Designing a nanobody against ribosomal protein uS15

An arginine on one of the target's helices stands out at this site: the starting nanobody lays a phenylalanine against it and reaches it with hydrogen bonds from the CDR3 backbone. Hydrophobic residues lie on one side of it and more basic residues on the other. The target is uS15, a small ribosomal subunit protein from candidate-phyla bacteria.

Target sequence: MLSKRKKDNLIKKYAQKKGDTGSPEVQAAILTAEIDELAKHLKNHRKDFSSRNGLLAKVVKRRKLLAYLANEDMERYNKITDDLKIKKMAFDGPKTSLKSDSQLDSGVDEDDMDDEDSMEEDK

Starting nanobody: QVKLEESGGGLVQAGGSLRLSCAASGSISNFFNVGWFRQAPGKEREFVADIIIVLDRAYYADSVKGRFTIYRDNYKNTVYLQMNSLKPEDTAVYYCNAMARYKPADYWGQGTQVTVSS

Predicted complex (target, then binder):
Amino acid sequence: MLSKRKKDNLIKKYAQKKGDTGSPEVQAAILTAEIDELAKHLKNHRKDFSSRNGLLAKVVKRRKLLAYLANEDMERYNKITDDLKIKKMAFDGPKTSLKSDSQLDSGVDEDDMDDEDSMEEDK
Amino acid sequence: QVKLEESGGGLVQAGGSLRLSCAASGSISNFFNVGWFRQAPGKEREFVADIIIVLDRAYYADSVKGRFTIYRDNYKNTVYLQMNSLKPEDTAVYYCNAMARYKPADYWGQGTQVTVSS
């Protein structure tokens, strides 16, 4: 999806230490760039269901990384979400709600996300 | 069955404003995006704006950037298109379109007429 050069630039920009290639900030930045490319693609290919699914999966992955970061270090969470211009999870709120009641599960998409009771207790 | 109902069209003078509404019969969280297209008589339907629901991110055709704003109200299951600084070339039937999130299906409203007089 992203070129090697673009990915390397993002790693360099968001590294927390020299050599950092895997912190939540770096991963979130890469996912955000990938989400932006998929969103741009979908503007001209509105019916590309495969790309839609890829975008949704990346949004879920980024959300989980940022929730983890918020629980570990709210200051870093606030900084990276401001830098990437991501709406603070509303979910947002309380980092103590790591399993937040389901808006993470795409909220009530009950028709297609019927596995929900299996893991999240999203009742 | 998903239903989309447009409203808010009408006749307005150039420079004026209108707000279109697209009310969904179910939760708009079940859609990937909701947007607006328009079609003038004798012309092809063209994209106006949409919002990708999970990102809360709007996208606009170049011809309407800066004049139109799309946004949503989850409590009313409605997506709005605020149209400002209207021009006669904005005259068209405006259609709401929504794409399902988890299946390859989309839905269209019946359209609402917007007429901008000079």

All structures and binding outcomes here are computed predictions, not measurements. Numbering runs sequentially along each chain, without an antibody scheme. Each design is made from the best so far, called the reference, and compared with it.

We begin with F32Y in CDR1. The binder's Phe32 nestles among target Leu42, Arg52, Leu55 and Leu56. Benchmarked against the reference, this design ranks about equally for predicted binding and is not kept. The binder shifts, and Tyr32 touches only Arg52. The hydroxyl may suit the leucines poorly, though the lost contacts carry no evident cost.

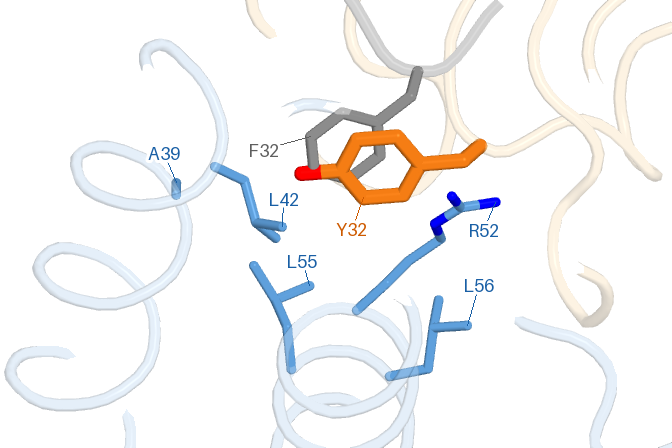
F32Y near target Leu42, Arg52, Leu55 and Leu56, with the old side chain gray, the new one orange and target residues blue. Each close-up shows one of several predicted models, with close polar atoms joined by dashes; the discussion ignores those that don't recur across predictions.

Next come R57S and M99G. Arg57 in CDR2 forms a salt bridge with target Asp36, and Met99 in CDR3 lies against target Arg46 and Lys47. This design, set against the reference, is a weaker binder in the model. Ser57 has no steady partner, and Gly99 only grazes Arg52. Either the lost charge pair or the lost packing could be responsible.

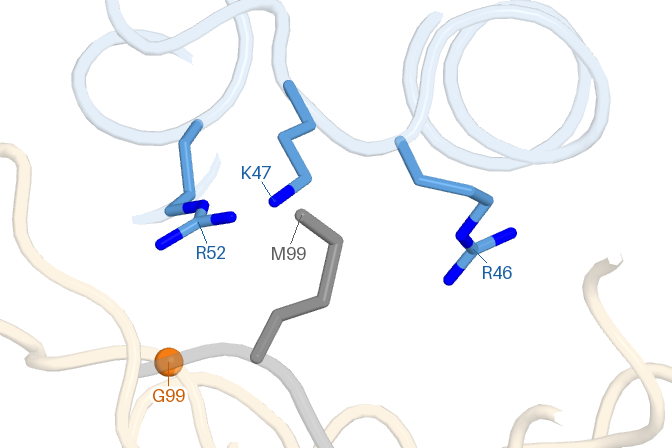
M99G with target Arg46, Lys47 and Arg52.

V54M and M99Y enlarge two side chains: CDR2's Val54, which touches target Leu56 and Val59, and Met99 again. The pair probably impairs binding severely. No reliable bound structure emerges, so crowding is only a guess.

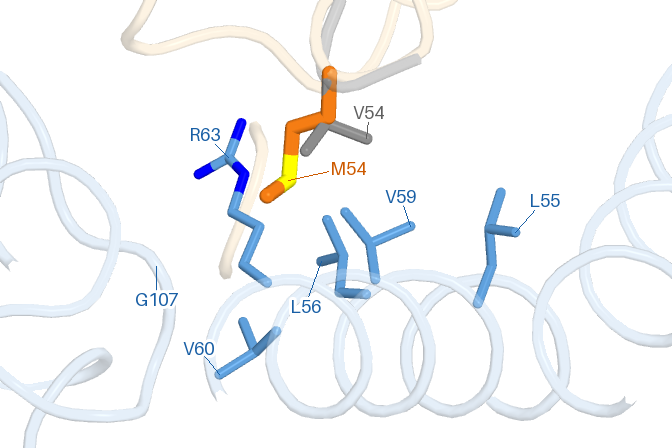
V54M with target Leu55, Leu56 and Val59.

N97Y and R101W both fall in CDR3. Asn97 hydrogen-bonds to target Arg46, while Arg101 touches target Leu56 and pairs with Asp109. Against the reference, the design ranks far lower for predicted binding. Trp101 reaches Arg52 and Leu56, but Tyr97 finds no steady contact, and the binder's Phe32 leaves both those neighboring leucines, Leu55 and Leu56. The two rings may force a poorer fit.

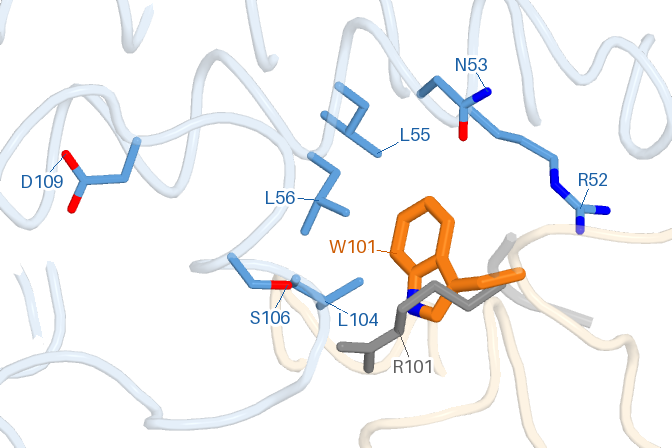
R101W with target Arg52, Leu56 and Asp109.

Now take N33D and Y102R. Asn33 in CDR1 just brushes target Arg46, and Tyr102 in CDR3 rests on target Leu56 and Met113. This design is predicted to be a stronger binder and becomes the reference. Asp33 makes a salt bridge with Arg46, and Arg102 makes one with Asp112 in the target's acidic tail. Complementary charge plausibly explains the gain, though neither change can be credited alone.

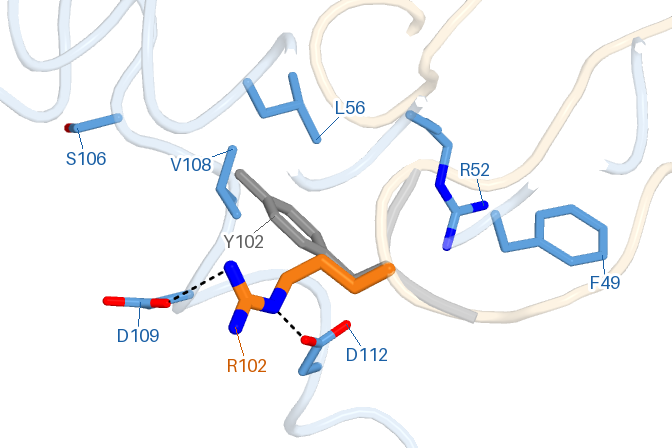
Y102R with target Leu56, Asp109 and Asp112.

D56G and Y59L alter CDR2, where Asp56 pairs with target Lys87 and Tyr59 leans on target Lys43. Together they probably weaken binding greatly. Leu59 still meets Lys43, but Gly56 holds nothing, and the binder's Arg101 loses a backbone hydrogen bond to Arg52. Removing a charge and a ring may unsettle the wider interface.

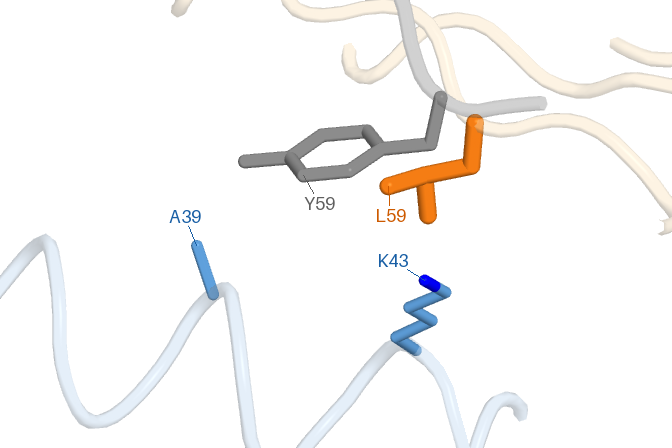
Y59L with target Ala39 and Lys43.

Consider L55Q and D106P. The binder's Leu55, in CDR2, touches target Ile35, and its Asp106, in CDR3, pairs with target Lys47. Benchmarked against the reference, the design ranks far lower for predicted binding. Gln55 moves to Val59 and hydrogen-bonds to Arg62, while Pro106 has no steady contact. The shift also brings the binder's Arg57 near target Arg62, so repulsion may compound the lost salt bridge.

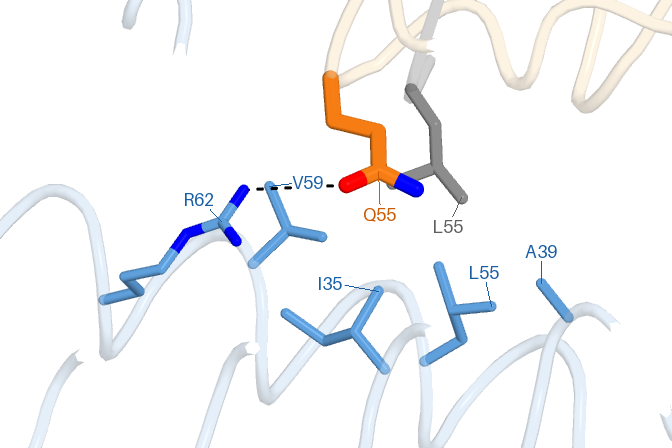
L55Q with target Ile35, Val59 and Arg62.

R101L is made alone. In the reference, Arg101 touches target Leu56 and hydrogen-bonds to Arg52 through its backbone. The variant is a stronger binder in the model and becomes the reference. Leu101 keeps both interactions, and the binder's Arg102 gains a backbone bond to Arg52. A moderately sized, uncharged side chain likely suits Leu56 and removes positive charge near Arg52.

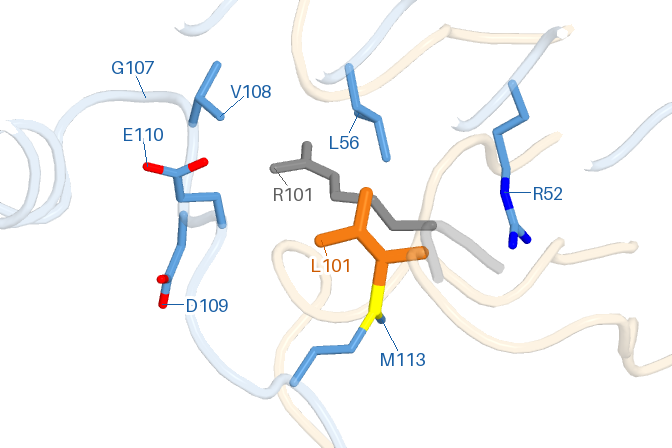
R101L with target Arg52, Leu56 and Asp109.

N30L and N97W replace CDR1's Asn30, which has no steady contact, and Asn97, which bonds to target Arg46. They probably impair binding. Leu30 remains unengaged. Trp97 lies against Arg46 without the hydrogen bond, and the binder's Asp106 loses a salt bridge to that arginine while Asp50 gains one. Bulk seems a poor substitute for the amide's bond.

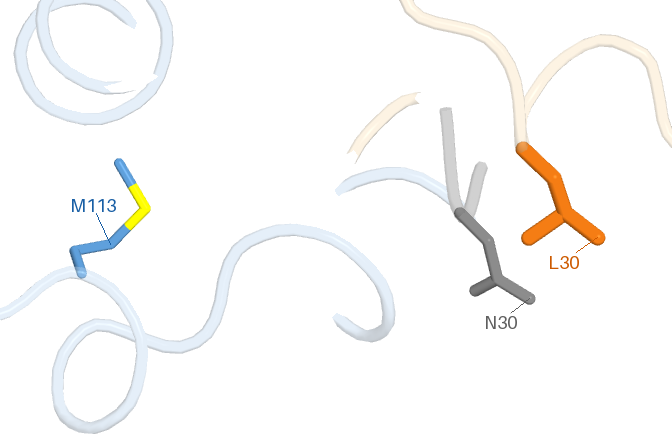
N30L with target Met113.

A100S and A105K lie in CDR3. Ala100 bonds to target Arg52 through its backbone, and Ala105 only skims target Phe49. The design ranks about level with the reference for predicted binding and is set aside. Ser100 and Lys105 make the same contacts, suggesting that neither side chain adds much here.

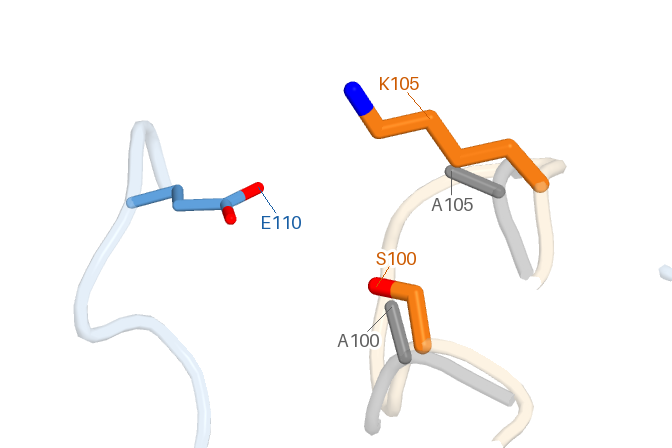
A100S and A105K near target Glu110, with the old binder laid onto the new pose.

N30Y and N97D revisit the unengaged Asn30 and Asn97, the partner of target Arg46. Set against the reference, this design is predicted to be a much weaker binder. Tyr30 reaches target Met113 and Met119, and Asp97 forms a salt bridge with Arg46. However, the binder shifts, and Leu101 and Arg102 lose their backbone bonds to Arg52. Attractive new contacts may cost more than they bring.

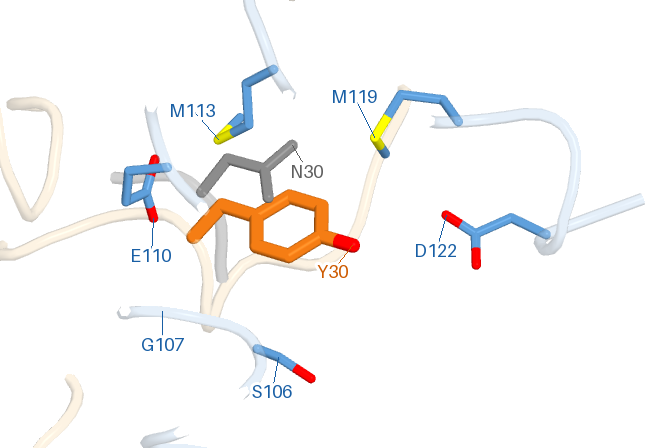
N30Y with target Met113 and Met119.

Y59Q and K103N change Tyr59, against target Lys43, and CDR3's Lys103, whose backbone bonds to target Arg52. They probably reduce binding sharply. Both new residues keep those contacts, so the likelier explanation lies elsewhere: the binder's Asp50 loses its salt bridge to Lys43, Met99 leaves Phe49, and Leu101 loses its bond to Arg52.

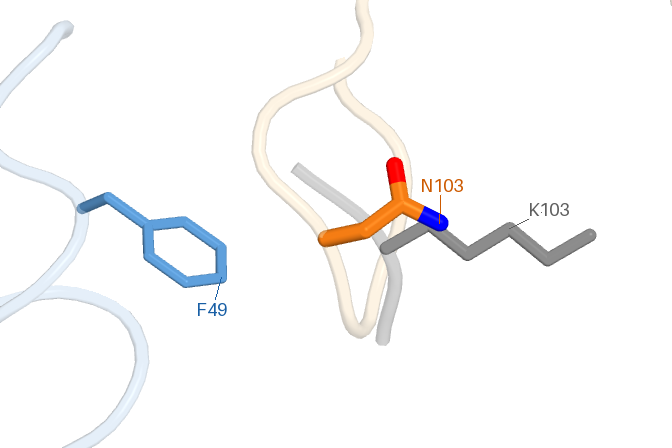
K103N near target Phe49, with the old binder laid onto the new pose.

Y59L returns with R102K. Tyr59 rests on target Lys43, and Arg102 bonds to target Arg52 through its backbone. Compared with the reference, the design ranks far lower for predicted binding. Lys102 pairs with Asp112, Leu59 scarcely reaches Ala39 and Lys43, and the binder's Asp50 again loses Lys43. Every design replacing Tyr59 fares badly, suggesting that the ring matters, although each carries a second change.

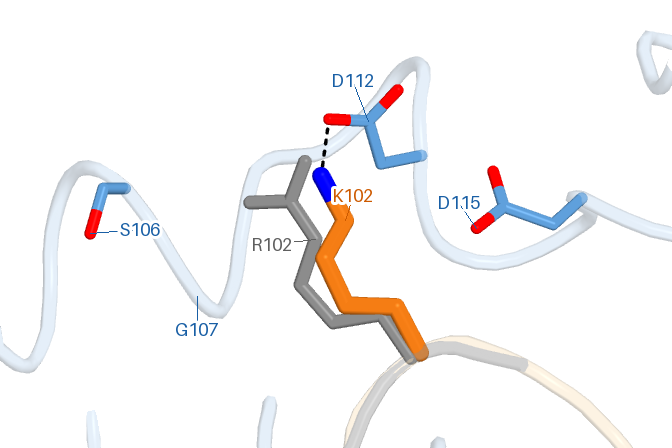
R102K near target Asp112 and Asp115, with the old binder laid onto the new pose.

Now I52V joins A100S. Ile52 in CDR2 touches target Ala39 and Lys43, and Ala100 makes its backbone bond to target Arg52. This design is predicted to be a stronger binder and becomes the reference. Ser100 keeps the bond. Val52 only grazes Lys43, but the binder's Phe47 and Asp50 close against that lysine, and Tyr59 hydrogen-bonds to target Asp36. The smaller valine may let its neighbors settle, though it is never tested alone.

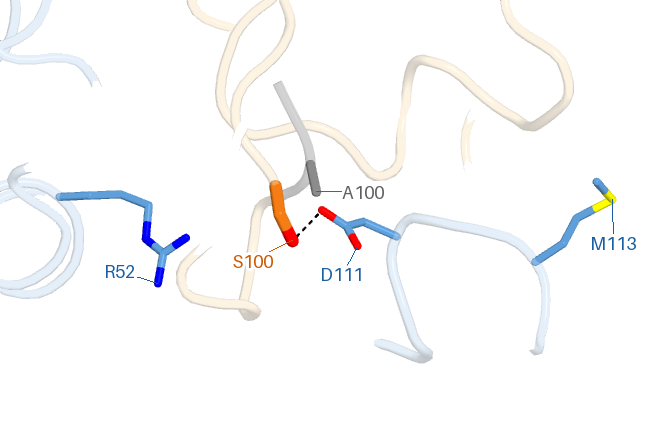
A100S with target Arg52, Asp111 and Met113.

M99L and D106E are conservative changes. Met99 spans target Arg46, Phe49 and Arg52, and the binder's Asp106 pairs with target Lys47. The pair probably impairs binding. Glu106 bridges to both Arg46 and Lys47, but Leu99 retains only Arg46, and the binder's Phe47 and Asp50 lose their packing against Lys43. Methionine's flexible reach may be hard to replace.

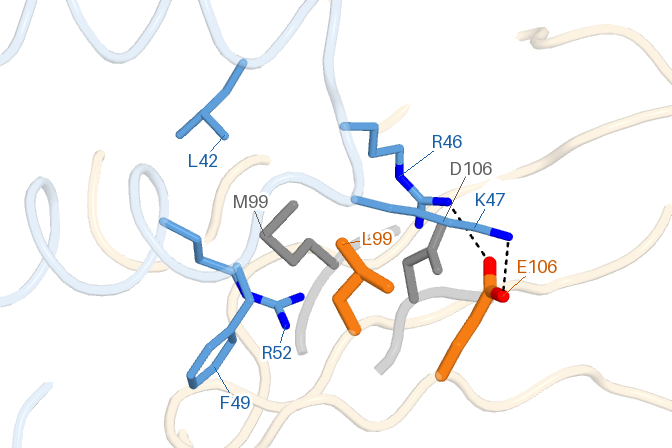
M99L and D106E with target Arg46, Lys47, Phe49 and Arg52.

F32E puts an acid in place of the ring held among target Leu42, Arg52, Leu55 and Leu56. Benchmarked against the reference, it ranks far lower for predicted binding. Glu32 makes no steady contact, even with Arg52. Since tyrosine was tolerated earlier, this position probably needs a ring and accepts charge poorly.

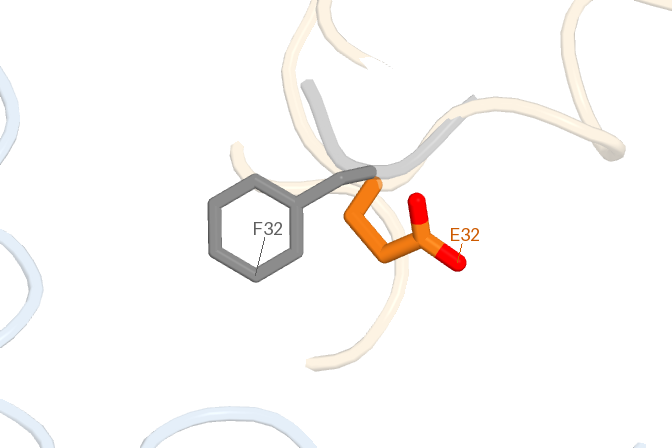
F32E, with the old binder laid onto the new pose and no target residue close enough to draw.

The best design carries N33D, I52V, A100S, R101L and Y102R. Its predicted binding is far better than that of the start, and its interface is modelled with confidence.

Final nanobody: QVKLEESGGGLVQAGGSLRLSCAASGSISNFFDVGWFRQAPGKEREFVADIVIVLDRAYYADSVKGRFTIYRDNYKNTVYLQMNSLKPEDTAVYYCNAMSLRKPADYWGQGTQVTVSS

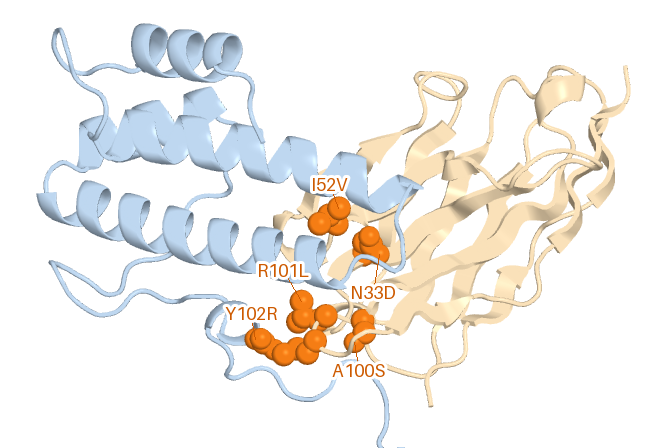
The final complex, with the target pale blue, the binder pale orange and the changed side chains as orange spheres.

What does this target want? The predictions favor an aromatic ring at binder position 32 beside the target's leucines, leucine at 101 against target Leu56, and a CDR3 backbone, from 100 to 103, placed to hydrogen-bond with target Arg52. Around target Arg46 and Lys47 they favor aspartates at 33 and 106, asparagine at 97 and a flexible methionine at 99. Along the helix bearing Asp36 and Lys43, they favor Asp50, a compact Val52, Arg57 and Tyr59 on the binder, with hydrophobic Val54 and Leu55 alongside. Many of these preferences rest on paired changes and remain tentative. The predictions argue against an acid at 32, bulky rings at 97 or 99, removal of Tyr59, and new contacts that come at the expense of the backbone bonds to target Arg52.